Designing a minibinder against a DUF1488 family protein

Our target was a DUF1488 family protein from an unclassified Novosphingobium, and the sequence we worked with may be a single domain of it. The binder was a minibinder of 82 residues, built mostly from helices.

The target sequence: MKVRILGPGEYDRHEEEVRFFATVGRTQTSVTVTAHALFIVSQAMGFSTSDPLVAYAAGGKLLELVVASLIEENVEIQPTYMVTYRDVLRFTGVEPSLPHVPKPWKPL

The starting binder sequence: MPETEAERIERRFLRHELLFLLRAARARDREALKRRIRHVREELENPEVIRLAEEAYEALARGSPDFPRIVRELERALREAQ

The site on the target combined several surfaces. A helix offered H36, F39 and I40, with Y85 and R86 on another helical stretch nearby. Strand residues E16, E17, T32, T34 and M82 lay alongside, with H14 and E15 in a loop. A further loop ran from V94 through P99 to W105. The site was therefore part greasy, part acidic.

The starting binder met it mainly with helices 1 and 2. From helix 1, I9 and F13 packed on the target's F39 and I40, and F13 also reached H36 and Y85. The binder's E10 paired with R86, H16 hydrogen-bonded to E16, and E17 hydrogen-bonded to H36 while sitting close to the like-charged E16. From helix 2, R36 and R38 formed salt bridges with the acidic residues, and E43 hydrogen-bonded to T34 and to the backbone of Y85.

All structures and binding outcomes here were computed, not measured; they are plausible, but they remain predictions. Each substitution was tried on the parent sequence, meaning the best design so far.

1. The first trial was F20I, in helix 1 of the binder. With F20I, the binder was expected to bind about as tightly as before, so the parent sequence stayed as it was. F20 had only brushed the target's E16, and I20 did the same. One apolar side chain had replaced another at a light contact, which probably explains the small effect.

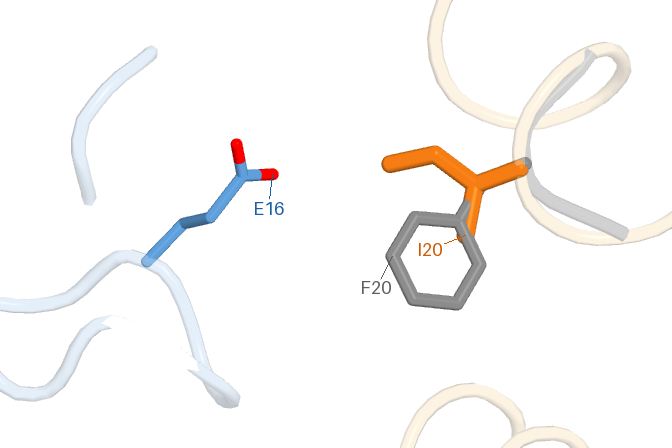
F20I, with the old binder laid onto the new pose: old side chain gray, new one orange, and the target's E16 blue. Only one of the repeated predictions is pictured each time, with dashes for its possible hydrogen bonds; only those that persist from model to model count as bonds in the text.

2. The second trial was E7F, near the start of helix 1. Carrying E7F, the binder was predicted to attach to the target far less firmly, and the substitution was dropped. E7 had held no steady contact with the target, so no lost contact accounts for the result. With F7, the modelling no longer settled on a reliable placement of the binder. A large apolar ring in place of a charged side chain may simply have suited this position badly, but the contacts do not show why.

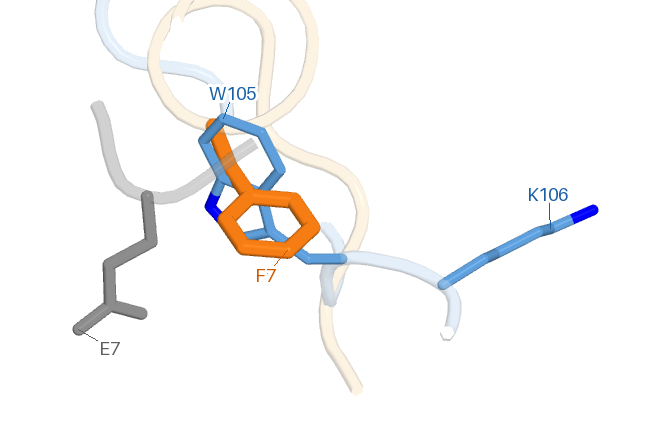
E7F, with the variant laid onto the earlier design's pose, and the target's W105 and K106 drawn.

3. The third trial was E45R, in the loop after helix 2. Modeling suggested that, upon E45R, the binder gained affinity for the target, and R45 was carried forward into the parent sequence. This was a surprise on charge alone: E45 had packed on the target's R86, and R45 still packed there, now with two positive charges close together. The gains appeared elsewhere. R38 and H39 of the binder now packed on M82, and H39 hydrogen-bonded to the side chain of E15. Those added contacts may have outweighed the unfavorable pairing, though they do not prove it.

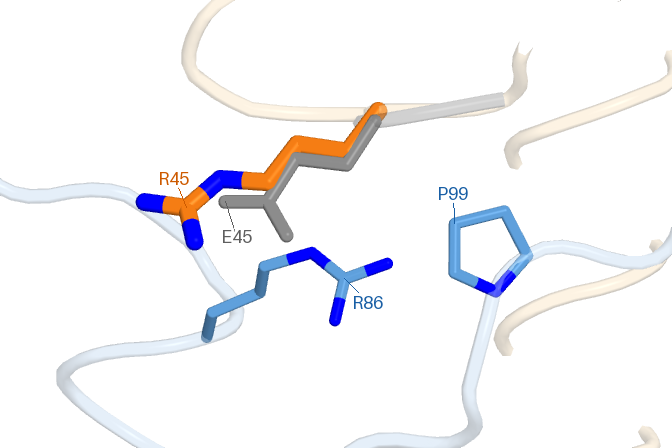
E45R, with the old binder laid onto the new pose, and the target's R86 and P99 drawn.

4. The fourth trial was E48Q, in helix 3. By prediction, E48Q left the binder an equally good binder, or close to it, and the parent sequence did not change. Neither E48 nor Q48 made a steady contact with the target. Removing a charge that engaged nothing would be expected to matter little.

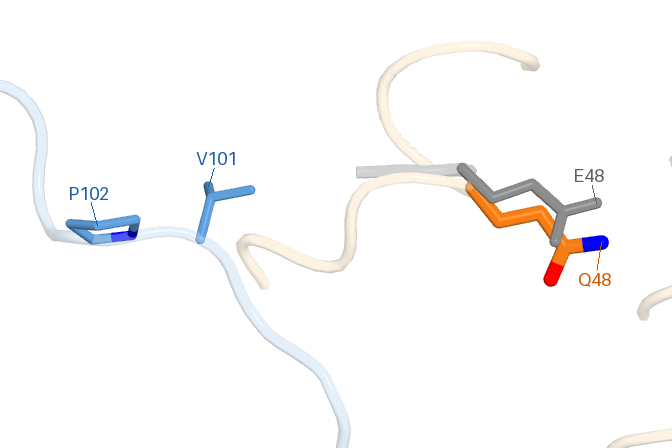
E48Q, with the target's V101 and P102 drawn.

5. The fifth trial was E43A, in helix 2. The E43A form of the binder was predicted to grip the target far less tightly, and E43 was kept. In the parent sequence, the side chain of E43 hydrogen-bonded to the target's T34 and to the backbone of Y85, and it packed against T34, H36, T84 and Y85. Its own backbone also hydrogen-bonded to R86. With A43, no dependable binding pose emerged. Alanine's small apolar side chain cannot make those hydrogen bonds, and their loss likely contributed.

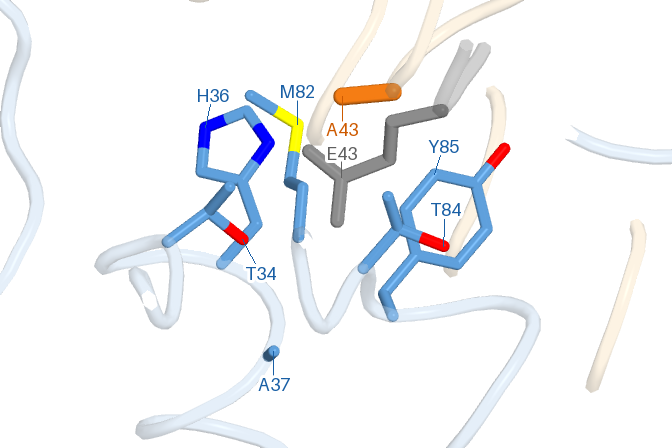
E43A, with the target's T34, H36, A37, M82, T84 and Y85 drawn.

6. The sixth trial returned to helix 1 with F20P. According to the prediction, F20P made the binder far worse at holding the target, and it was not kept. F20 had packed on E16, but that modest contact seems too small to explain so large a loss, especially as isoleucine had been tolerated here. Proline commonly disrupts helices, so damage to helix 1 is the likelier reason. The model gave no trustworthy pose in which to check this.

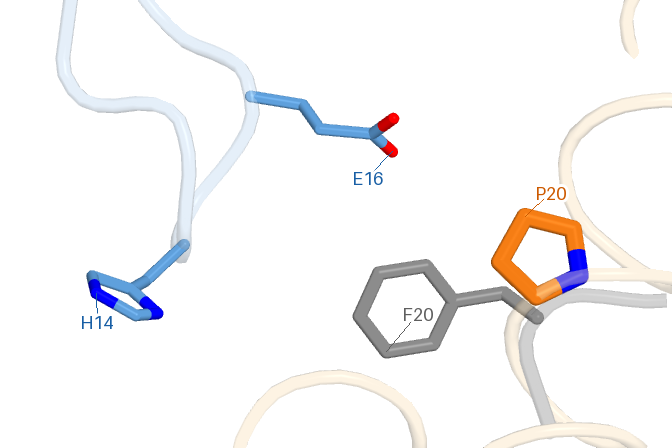
F20P, with the variant laid onto the earlier design's pose, and the target's H14 and E16 drawn.

7. The seventh trial was F13I, also in helix 1. With F13I, the binder was expected to bind less tightly, and F13 stayed. The phenylalanine had packed on four target residues: H36, F39, I40 and Y85. I13 kept H36 and Y85 but lost F39 and I40. N46 of the binder gained a hydrogen bond to the backbone of P99, while R35 lost its packing on E15, and R38 and H39 lost theirs on M82. Isoleucine is apolar but smaller and not aromatic, so it probably filled this greasy patch less completely.

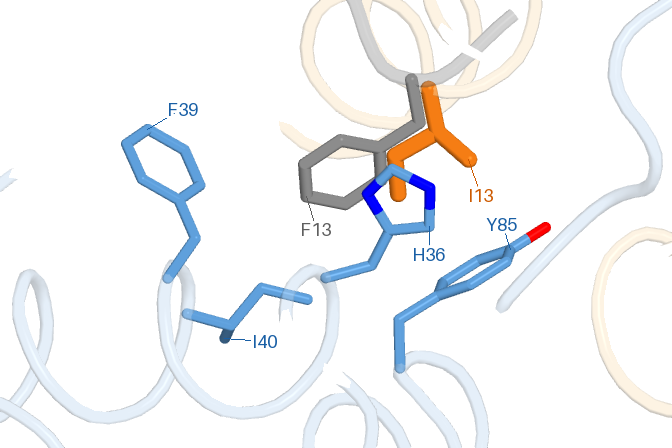
F13I, with the target's H36, F39, I40 and Y85 drawn.

8. The eighth trial was E7Q, at the position where phenylalanine had been tried. Carrying E7Q, the binder was predicted to attach to the target with about equal firmness, so the parent sequence stood. E7 had grazed the target's S97, and Q7 did likewise. The negative charge itself therefore seems to have mattered little here, and glutamine stayed polar where phenylalanine had not.

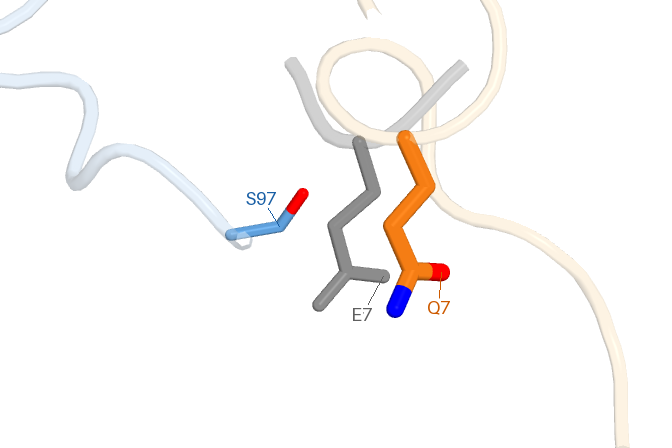
E7Q, with the target's S97 drawn.

9. The ninth trial was E17Y, in helix 1. Modeling suggested that, upon E17Y, the binder lost affinity for the target, and E17 was retained. E17 had hydrogen-bonded to the target's H36 while lying near the like-charged E16. Y17 removed that charge clash but only packed on H36, without the hydrogen bond. Around it, I9 exchanged F39 for L89, E10 regained a salt bridge with R86, and H39 packed on E15. Against those gains, H16 lost its hydrogen bond to E16, and R36 lost one to the backbone of E15. The lost polar contacts plausibly outweighed the new ones.

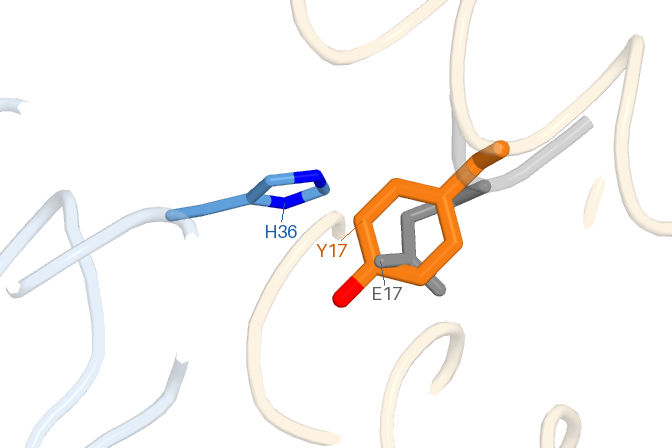
E17Y, with the target's H36 drawn.

10. The tenth trial was E80Q, in helix 4. By prediction, E80Q left the binder about as good a binder as before, and the parent sequence was unchanged. Position 80 made no steady contact with the target in either form. R12 gained a hydrogen bond to S50, with no clear benefit overall. A charge lost away from any steady contact was probably of little consequence.

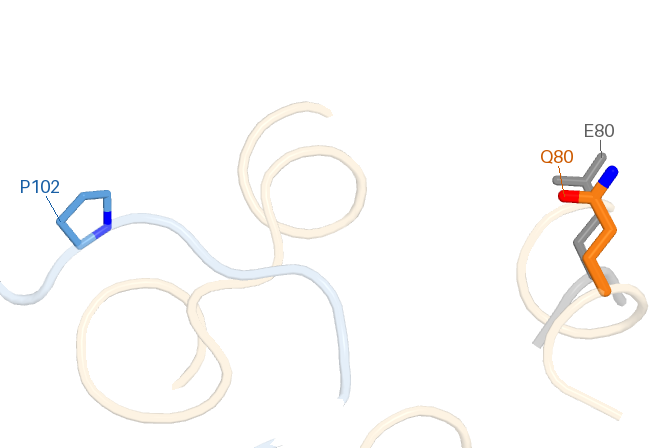
E80Q, with the target's P102 drawn.

11. The eleventh trial was E80D, at the same place. The E80D form of the binder was predicted to grip the target about as tightly, and again nothing was carried forward. D80, like E80, had no steady contact. Aspartate keeps the negative charge on a shorter side chain, and neither feature appeared to be read by the target.

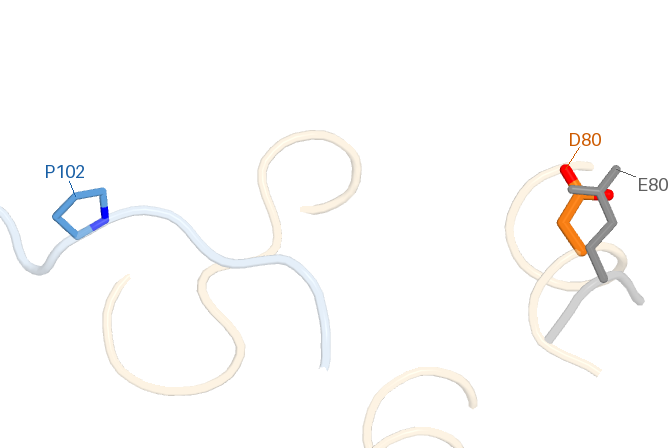
E80D, with the target's P102 drawn.

12. The twelfth trial was F13E, back at the center of helix 1's contact surface. According to the prediction, F13E made the binder far worse at holding the target, and F13 was kept. The aromatic ring had packed on H36, F39, I40 and Y85. With E13, no convincing pose was found. Placing a charged side chain against a largely apolar and aromatic patch is usually costly, which fits a larger loss than isoleucine had caused.

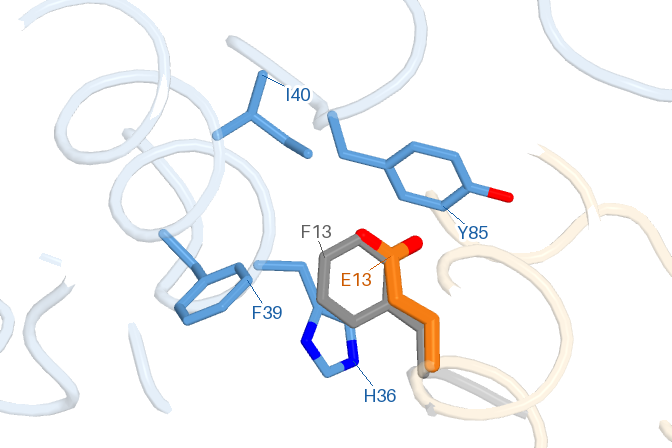
F13E, with the variant laid onto the earlier design's pose, and the target's H36, F39, I40 and Y85 drawn.

13. The thirteenth trial was L44F, near the end of helix 2. With L44F, the binder was expected to bind less tightly, so L44 remained. The backbone of L44 had hydrogen-bonded to the target's R86. F44 packed on Y85 instead, and that backbone bond was gone. E10 gained a hydrogen bond to the backbone of L98, and R36 one to the backbone of H14. However, R35 lost its packing on E15, R38 lost M82, and H39 lost its hydrogen bond to E15. The bulkier ring may have disturbed these neighbors, at a cost its new contact did not repay.

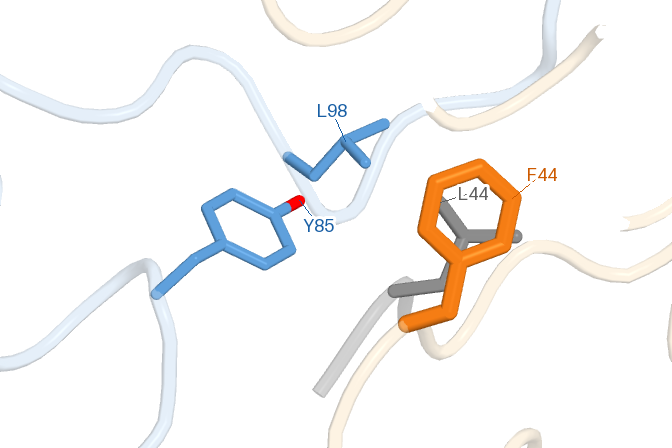
L44F, with the target's Y85 and L98 drawn.

14. The fourteenth trial was E17D, where tyrosine had been tried. Carrying E17D, the binder was predicted to attach to the target more firmly, and D17 joined R45 in the parent sequence. D17 kept the hydrogen bond to H36, but was no longer listed close to the like-charged E16. Aspartate is one carbon shorter than glutamate, so it may have eased the repulsion while saving the polar contact, which tyrosine had lost.

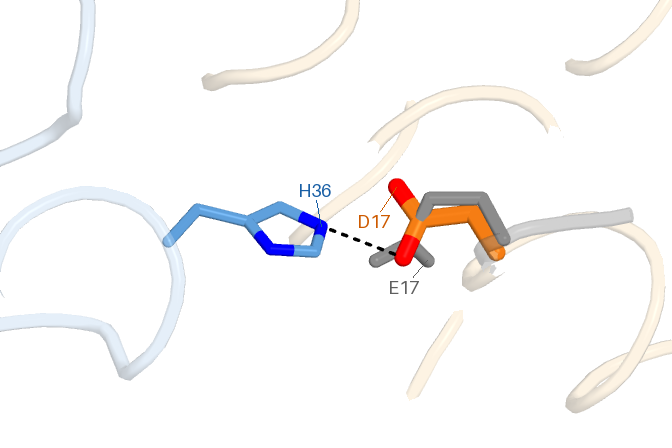
E17D, with the target's H36 drawn.

15. The fifteenth trial was R38K, in helix 2. Modeling suggested that, upon R38K, the binder roughly retained its affinity for the target, and R38 stayed in place. R38 had formed salt bridges with E15 and E17 and packed on M82. K38 kept both salt bridges and lost only the packing. Preserving the positive charge probably mattered more than that extra contact.

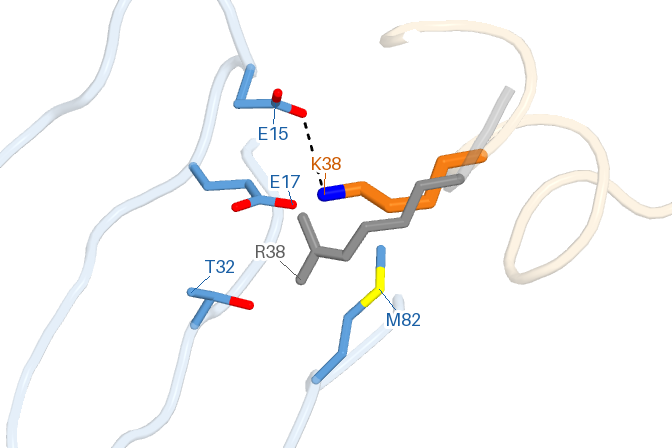
R38K, with the target's E15, E17, T32 and M82 drawn.

16. The sixteenth trial was E73K, in helix 4. By prediction, E73K left the binder about equally good, and the parent sequence carried on as before. E73 had packed on the target's W105, while K73 held no steady contact. Elsewhere, E10 packed on P96, and R45 left R86 to pack on K103 and form a backbone-to-backbone hydrogen bond with V101. These shifts may have balanced the lost contact.

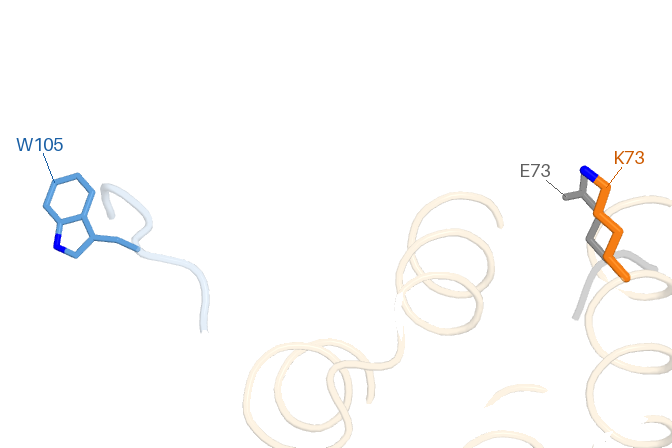
E73K, with the target's W105 drawn.

17. The seventeenth trial was R36Y, in helix 2. The R36Y form of the binder was predicted to grip the target far less tightly, and R36 was kept. R36 had formed a salt bridge with E16 and a hydrogen bond to the backbone of E15. With Y36, the modelling gave no reliable pose. Tyrosine carries no positive charge to pair with E16, a likely part of the loss.

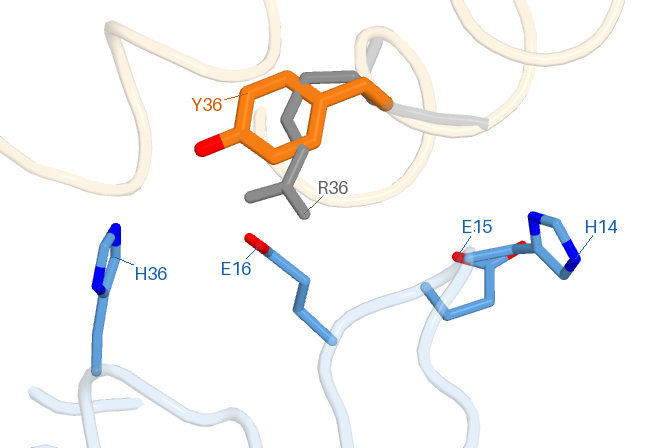
R36Y, with the variant laid onto the earlier design's pose, and the target's H14, E15, E16 and H36 drawn.

18. The eighteenth trial was R12E, in helix 1. According to the prediction, R12E made the binder little better or worse at holding the target, so R12 was left alone. R12 had packed on F39; E12 had no steady contact. I9 lost I40 and R45 lost R86, but E10 gained P96, and R45 gained hydrogen bonds to V101 through both its backbone and its side chain. The contact from R12 was apparently dispensable, or offset by these gains.

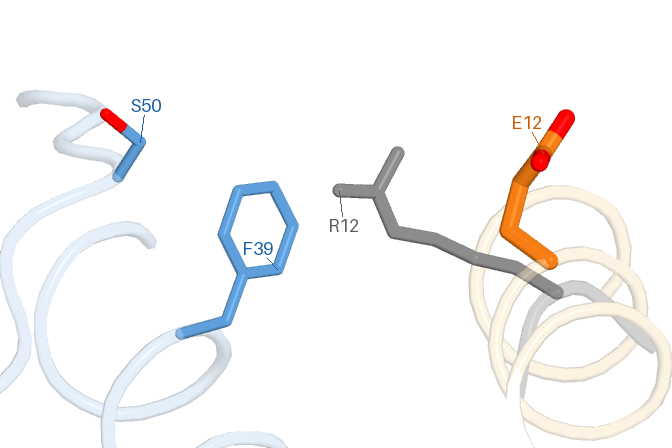
R12E, with the target's F39 and S50 drawn.

19. The nineteenth trial was H16F, in helix 1. With H16F, the binder was expected to bind far less tightly, and H16 was retained. H16 had hydrogen-bonded to E16 and packed on H36. F16 packed on both residues but had no polar group to hydrogen-bond with E16. The whole pose shifted: R38 lost its salt bridges with E15 and E17, and H39 lost its hydrogen bond to the backbone of E15. Losing the polar contact probably helped to loosen this acidic side of the interface.

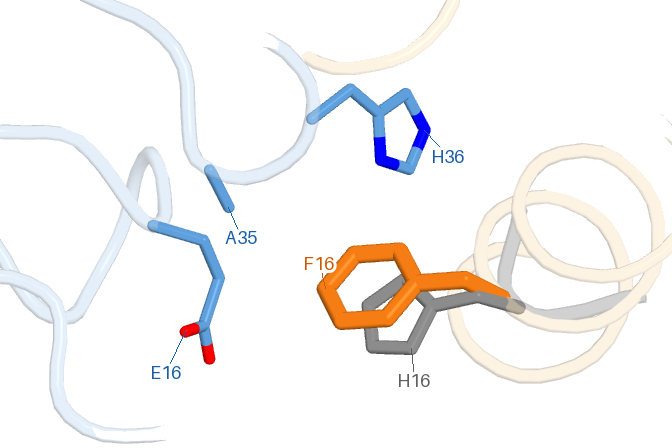
H16F, with the target's E16, A35 and H36 drawn.

That was the last trial. The best design overall was the parent sequence carrying E45R and E17D, and it was predicted to bind far better than the starting binder.

The final binder sequence: MPETEAERIERRFLRHDLLFLLRAARARDREALKRRIRHVREELRNPEVIRLAEEAYEALARGSPDFPRIVRELERALREAQ

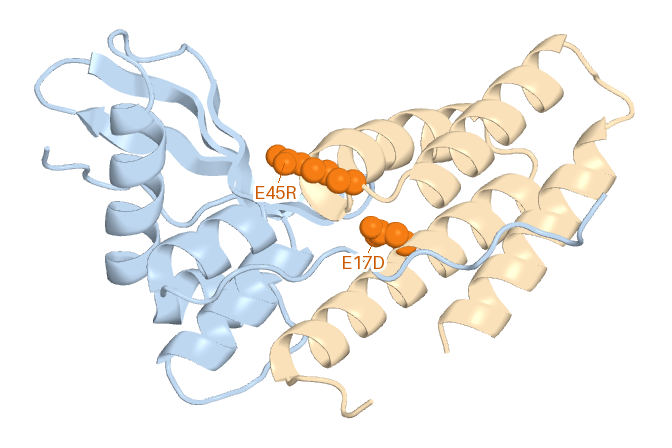
The whole final complex, with the target pale blue, the binder pale orange, and the side chains that differ from the start shown as orange spheres.

What, then, does this target want from a binder? The predictions favor an aromatic side chain at position 13, where F13 covers H36, F39, I40 and Y85; isoleucine was predicted to be worse there, and glutamate far worse. Beside it, they favor a short acidic residue at 17, able to hydrogen-bond to H36 without crowding E16, and a polar histidine at 16. Facing the acidic strand and loop, they favor arginine at 36 and a positive charge at 38, where lysine served about as well. At 43, glutamate looks important for its hydrogen bonds to T34 and the backbone of Y85, though only alanine was tested against it. Leucine was preferred to phenylalanine at 44, and arginine to glutamate at 45, for reasons the contacts only partly explain.

The predictions were more forgiving at 12, 48, 73 and 80, where the few changes tried made little difference. They advise against proline at 20, within helix 1, and against phenylalanine at 7, although glutamine was accepted there. The broad lesson is to match the greasy patch with an aromatic ring, answer the acidic edge with positive charge and hydrogen bonds, and be wary of trading a working polar contact for bulk.